User: The target is a bacterial PTS EIIB type-3 domain-containing protein.

Target sequence: MKKIFLFCDAGMSTSLLVSKMLEVVNKHNLDIHIEANPCIKAQALIQDQKPDCVLLGPQVRFMLGKMEDICKPLNIPVDAIDSVAYGAMDGEKVLKSAIRMIKKSQAK

Starting nanobody: QLQLVESGGGLVQAGGSMRLSCAASGSISGYIMGWHRQAPGKQRELVAAQNDYGAGYDDSVKGRFTISRDNTKNTVYLQMNSLKVEDTAVYYCARLDYYGGAKFYWGQGTQVTVSS

Predicted complex (target, then binder):
């Protein structure tokens, strides 16, 4: 089971986007776990649960460098969510991007 | 088996307010709870979703609708203000489980009708 973690500000939520991503997961019976948490919890959650992919909400894009410092030693791909996809709440596009990141990170 | 029962719908004049409730037969803590709506002849659409940390809203309802929850009562609410005729729909509550490929539990729905 692949794990995708999204992180955002504490007072804002990616719940709407995650719900739309989970609709796609359900439709295609994918073995994927998706959750969103505040950025303040990111280091502990990433180190404890070792997700396969980390995505940042656009409002916390400035934290990408810090998230790379956490994720790179663990070989976890990390990126900010595309602003256009986020604004449109395009769960399918965001999910496909995360799956692409996971595939690129895996050696054959 | 988880059951969700919506209540609080009915007829309201445009500009008015209404609060929907969704009583769950099991825990909602730790889950995304959502409100969806389906207008006649249209596809069901997600309008609000909330986890334990915050909420998100479709642009069509931002600033007018507020999702909230009471985890001790296993109940989710949708406060709807400044209602428009376009908000007329059957409103469904949903719980999203993360496990085993995302499972959606749906209520039976409650009708909201906004008259001009």
């Amino acid at each position: 089971m692949k794990k995708i973690f999204l992180f955002c500000d504490a007072g804002m939520s990616t719940s709407l986007l995650v719900s739309k991503m989970l609709e796609v997961v359900n439709k295609h019976n994918l073995d994927i776990h998706i959750e969103a948490n505040p950025c303040i919890k990111a280091q502990a959650l990433i180190q404890d649960q070792k997700p396969d992919c980390v995505l940042l909400g656009p409002q916390v894009r400035f934290m990408l460098g810090k998230m790379e410092d956490i994720c790179k030693p663990l070989n976890i791909p990390v990126d900010a969510i595309d602003s256009v996809a986020y604004g449109a709440m395009d769960g399918e596009k965001v999910l496909k991007s995360a799956i692409r990141m996971i595939k690129k990170s895996q050696a054959k | 088996q988880l059951q969700l029962v919506e209540s609080g719908g009915g007829l309201v004049q445009a500009g008015g307010s209404m609060r929907l409730s969704c009583a769950a037969s099991g825990s909602i803590s730790g889950y995304i709870m959502g409100w969806h709506r389906q207008a006649p002849g249209k596809q069901r659409e997600l309008v609000a979703a909330q986890n334990d940390y915050g909420a998100g809203y479709d642009d069509s309802v931002k600033g007018r609708f507020t999702i909230s929850r009471d985890n001790t009562k296993n109940t989710v609410y949708l406060q709807m203000n400044s209602l428009k005729v376009e908000d007329t729909a059957v409103y469904y509550c949903a719980r999203l489980d993360y496990y085993g490929g995302a499972k959606f539990y749906w209520g039976q729905g409650t009708q909201v009708t906004v008259s001009s």

Advisor: All structures and outcomes here are model predictions, with no experimental test behind them.

User: Numbering sequentially along each chain, with no antibody scheme, what does G54S in the binder's CDR2 do?

Advisor: It ranks far lower than the starting design, which remains the template. The backbone of G54 hydrogen-bonds to target S13, and with serine there is no reliable predicted pose. The loop may need glycine's flexibility, or have no room for a side chain.

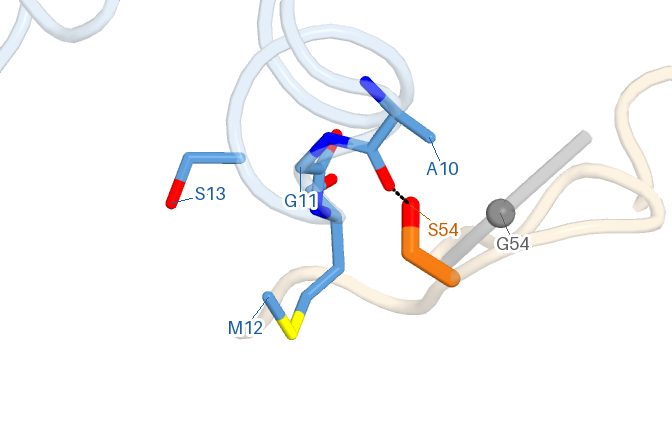
G54S near target M12 and S13, with the old residue in gray, the new one in orange and the target's residues in blue. In every panel, a dashed line is a polar contact in that particular model; the text goes by what most predictions agree on, which may be fewer bonds.

User: What about Y53G, next door?

Advisor: This variant comes out far behind in the prediction. Y53 rests against target P38 and K41 and hydrogen-bonds to that lysine. Glycine offers neither ring nor hydroxyl, which probably explains why the nanobody can no longer be placed with confidence.

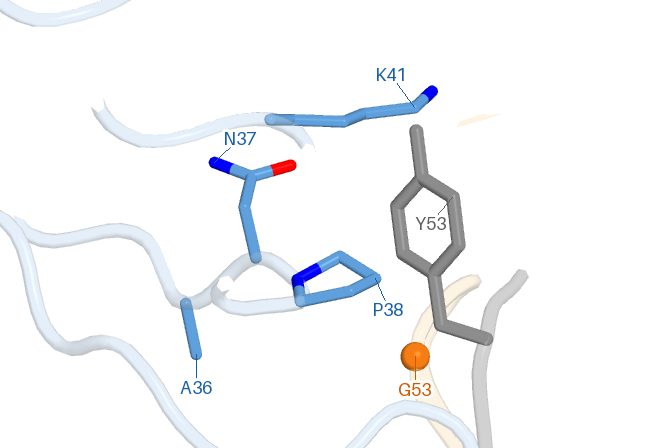
Y53G laid onto the template's pose, beside target P38 and K41.

User: And Y53Q?

Advisor: It also ranks far lower, and its docking is uncertain. Glutamine can form hydrogen bonds but lacks a flat ring to lay against target P38, so polarity alone seems insufficient here.

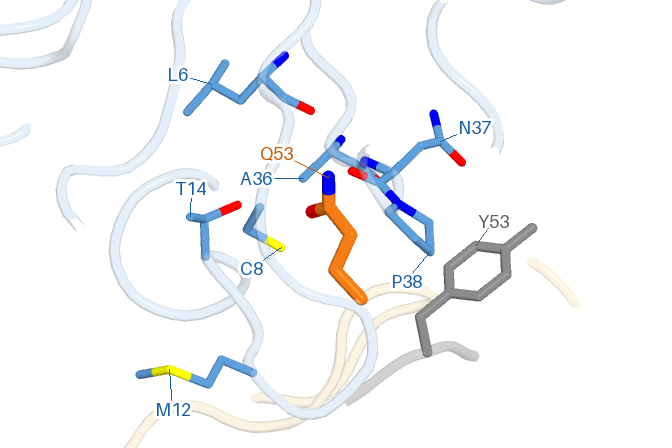
Y53Q superimposed on the template's pose, near target A36, N37 and P38.

User: How does I32Q in the binder's CDR1 fare?

Advisor: The prediction puts it far behind. Binder I32 makes a hydrophobic contact with target V18, whereas the glutamine variant has no dependable pose. Burying an amide against valine would plausibly cost hydrogen bonds to water without replacing them.

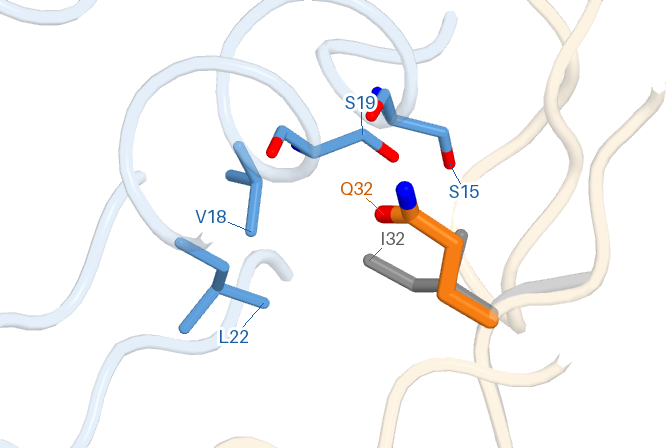
I32Q laid onto the template's pose, with target S15, V18, S19 and L22.

User: What happens with N51Q in CDR2?

Advisor: It ranks lower. The N51 side chain hydrogen-bonds to target S15 and to the backbone of target A36. Glutamine loses these links and keeps only the bond from its own backbone to S15. The extra methylene probably carries the amide past its partners.

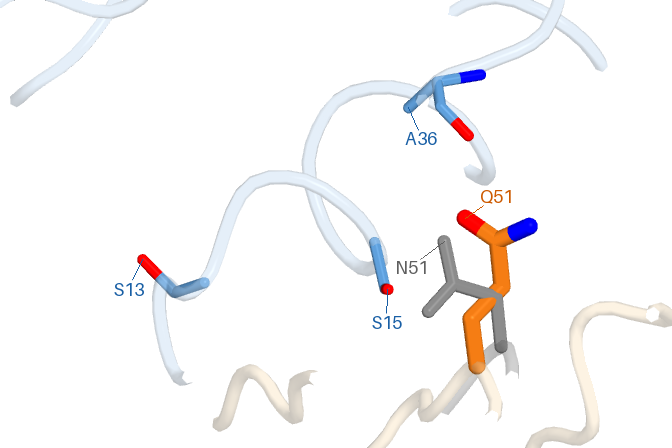
N51Q with target S13, S15 and A36.

User: And Y98R in CDR3?

Advisor: That comes out far behind, so the starting design is still the template. Y98 lies across target L22 and the strand residues H33, I34 and E35. With arginine, no convincing arrangement emerges. A long, positively charged side chain may suit this partly hydrophobic patch poorly, despite the nearby glutamate.

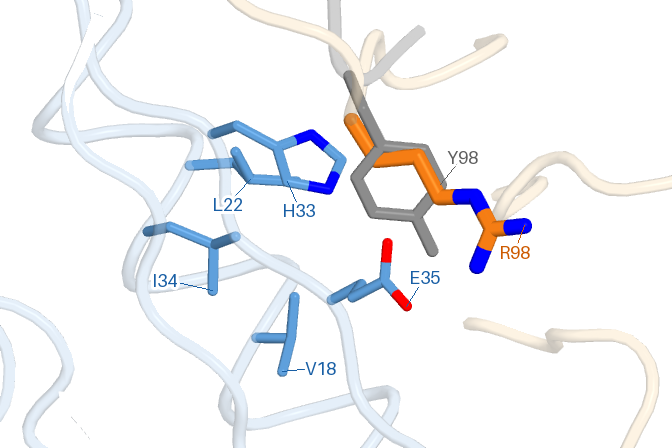
Y98R beside target L22, H33, I34 and E35.

User: What if Y57M in CDR2 is combined with Y99N in CDR3?

Advisor: The pair comes out ahead and becomes the template. Position 57 only grazes target L16, whether as tyrosine or methionine. Y99 has no persistent contact with the target, while N99 brushes target H33. Such marginal contacts don't explain the gain, and neither substitution can be credited alone.

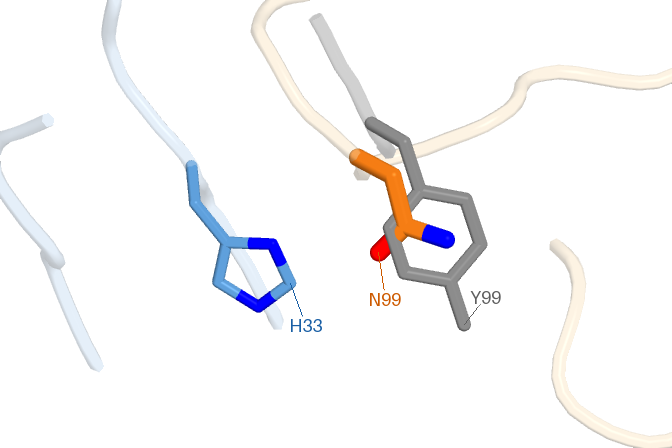
Y99N next to target H33.

User: On that template, what does Y98V do?

Advisor: It ranks about level, and tyrosine stays. Valine keeps the packing against target L22 and H33 and the backbone hydrogen bond to H33, giving up the contact with target E35. The ring therefore looks dispensable, although arginine is a poor replacement for it in the starting design.

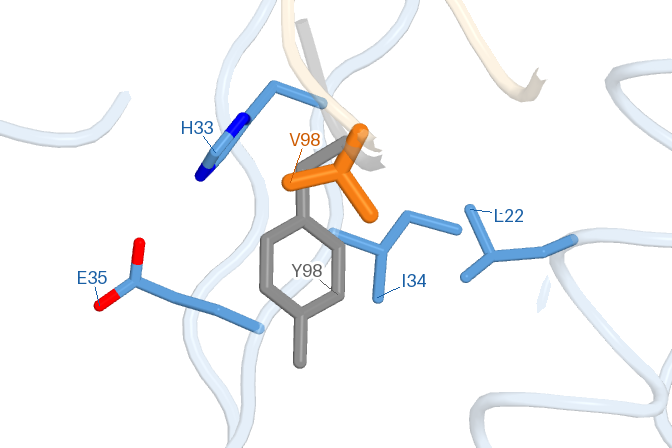
Y98V with target L22, H33, I34 and E35.

User: How about L96I, also in CDR3?

Advisor: This one ranks higher and is carried forward. Both side chains sit against target S19 and L22, but elsewhere the binder's framework residue H36 gains a hydrogen bond to target E23. Isoleucine branches closer to the backbone, which may adjust how the nanobody settles on this helix while preserving the hydrophobic contact.

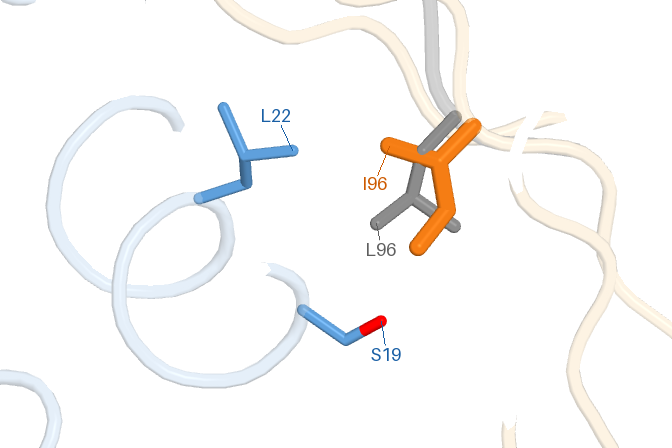
L96I against target S19 and L22.

User: What does A102S do in the same loop?

Advisor: It falls far behind the template. A102 nestles among target L22, V25 and N26, with its backbone hydrogen-bonded to N26. Serine keeps the L22 contact and bonds to the backbone of target I32, but loses V25 and N26. Its hydroxyl may draw the loop out of a niche better suited to a methyl group.

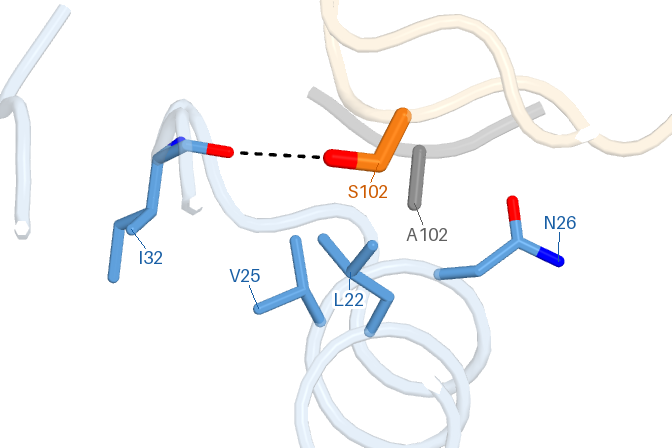
A102S among target L22, V25, N26 and I32.

User: And A49L in CDR2?

Advisor: It ranks far lower. A49 fits against target S15 and L16, and with leucine the prediction settles on no trustworthy pose. The likely cause is crowding, with the larger side chain holding the surfaces apart.

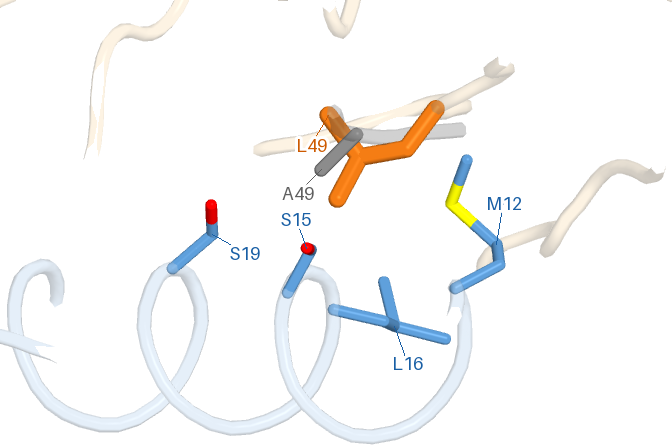
A49L near target M12, S15, L16 and S19.

User: What about Y53H in CDR2 together with F104Y in CDR3?

Advisor: The variant comes out behind. H53 still touches target P38 and hydrogen-bonds to target N37, but loses tyrosine's packing and hydrogen bond with target K41. F104 lies against target L22, E23 and N26, whereas Y104 packs only against N26 and bonds to the E23 backbone.

Elsewhere, binder L46 picks up a contact with target S19 as binder I96 loses it, and the bond from binder H36 to target E23 disappears. The new polar links apparently don't make up for the losses, though either substitution or both could be responsible.

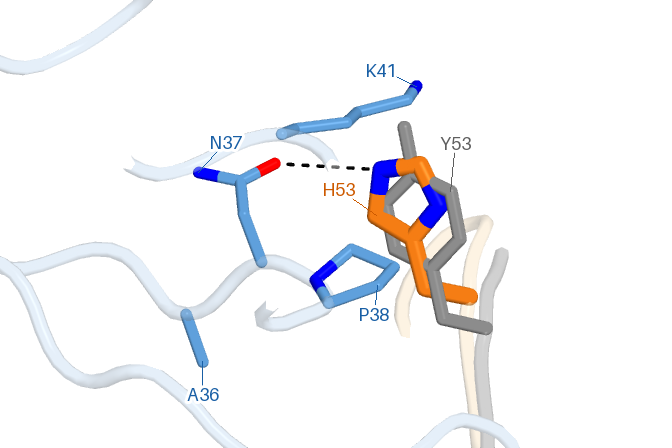
Y53H beside target N37, P38 and K41.

User: How do Y98E and K103R fare together in CDR3?

Advisor: They roughly tie with the template, and neither is kept. E98 retains the contact with target L22 and the backbone hydrogen bond to target H33, but no longer packs against H33 or E35. Position 103 skims target N26 as either lysine or arginine, and binder G101 gains a backbone-to-backbone bond with target L30. As with valine, the backbone bond and L22 contact may be what counts at 98, although the two substitutions could be offsetting each other.

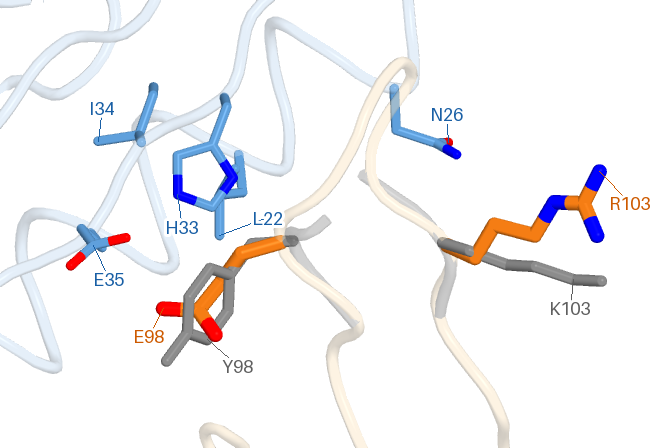
Y98E and K103R with target L22, N26, H33 and E35.

User: What does F104T do alone?

Advisor: It ranks lower. Where phenylalanine covers target L22, E23 and N26, threonine just reaches N26. Binder H36 also loses its bond to target E23, and binder L46 and I96 lose their contacts with target K20 and S19, respectively.

CDR3 finds other partners: Y98 and G100 form backbone-to-backbone bonds with target I34 and I32, and N99 meets target M1. This suggests that without the large ring the binder shifts from the helix toward the strand, an unfavorable trade.

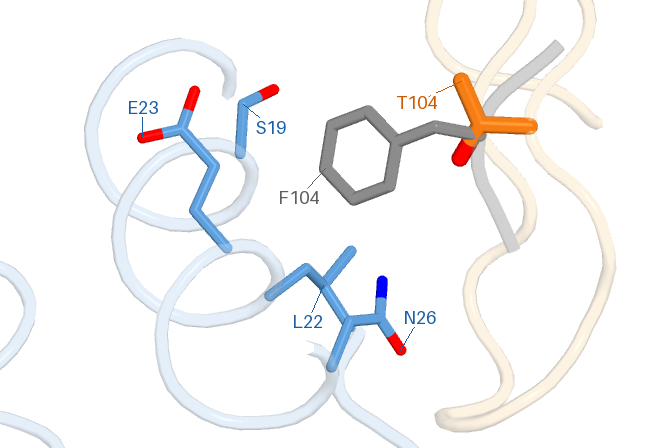
F104T facing target S19, L22, E23 and N26.

User: And D52R in CDR2?

Advisor: It comes out ahead in the prediction and joins the template. D52 makes no lasting target contact, while R52 sits close to target K41, a pairing of positive charges that would normally repel and doesn't explain the result.

The surroundings change too. Binder Y53 gains a hydrogen bond to target N37. Target S15 gains a bond from the A49 backbone and packing from N51, but loses its bonds from the N51 and G54 backbones. Binder I32 also leaves target V18. The benefit may be indirect, through a reseating of CDR2.

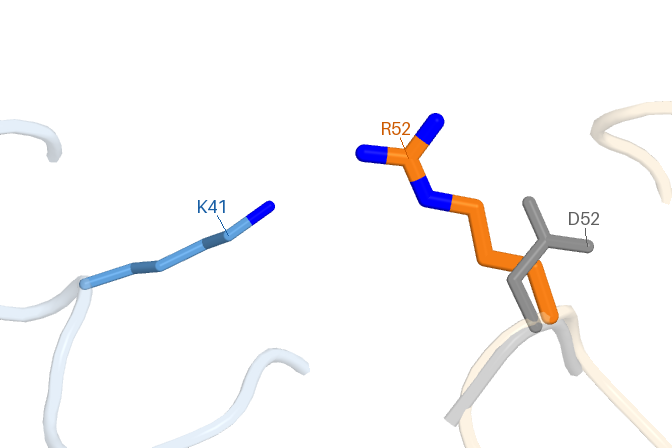
D52R near target K41.

User: What about N99L with A102L in CDR3?

Advisor: Together they rank far lower, leaving the template unchanged. N99 makes only glancing contact with target H33, while A102 is tucked against target L22, V25 and N26. With both leucines, the binder's placement is unresolved. Crowding at 102 is plausible, given that serine also fares badly there, but this variant doesn't separate the two effects.

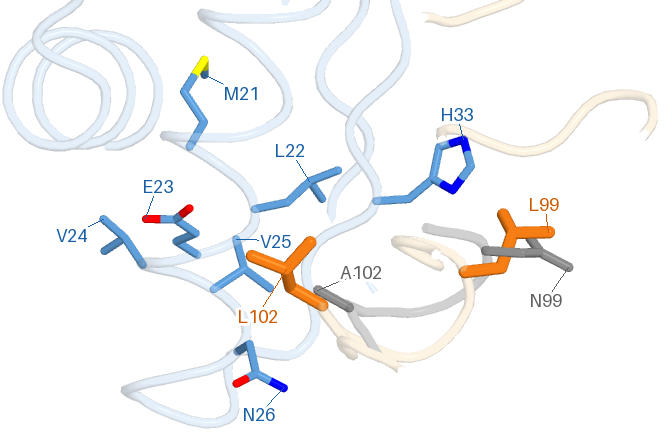
N99L and A102L laid onto the template's pose, near target L22, V25, N26 and H33.

User: Which design ranks highest overall?

Advisor: The one carrying D52R, Y57M, L96I and Y99N. It comes out far ahead of the start, and its interface is predicted with confidence.

Its sequence: QLQLVESGGGLVQAGGSMRLSCAASGSISGYIMGWHRQAPGKQRELVAAQNRYGAGMDDSVKGRFTISRDNTKNTVYLQMNSLKVEDTAVYYCARIDYNGGAKFYWGQGTQVTVSS

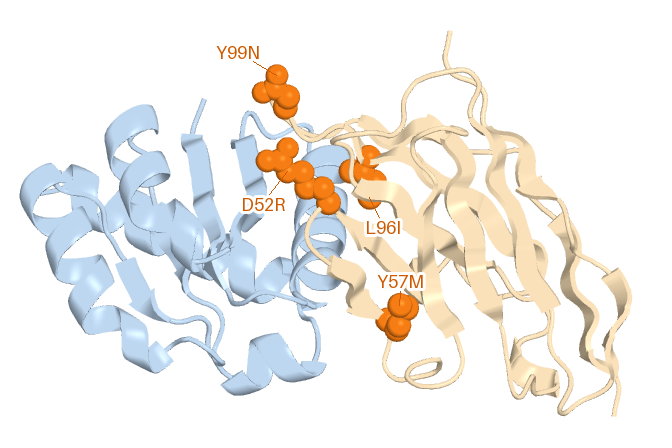
The whole final complex, with the target in pale blue, the binder in pale orange and the side chains that differ from the start as orange spheres.

User: So what does this target want from a binder?

Advisor: The predictions favor hydrophobic cover along the target helix from S15 to N26. Binder I96, Y98, A102 and F104 gather around target L22, with isoleucine preferred over leucine at 96, a small nonpolar residue at 102 and a large hydrophobic ring at 104. Position 98 is more permissive, accepting valine, or glutamate alongside K103R, while its backbone bonds to target H33. From the framework, L46 covers target L16 and K20, and H36 bonds to target E23.

In CDR2, the predictions favor a close fit around target S15, with alanine at 49, asparagine at 51 and glycine at 54, plus tyrosine at 53 to pack and hydrogen-bond around target N37, P38 and K41. Arginine at 52 and the pairing of M57 with CDR3's N99 are also favored, for less clear reasons.

They disfavor added bulk at binder positions 49 and 54, a longer amide at 51, glutamine at 32, serine at 102, arginine at 98, and removal of the rings at 53 and 104.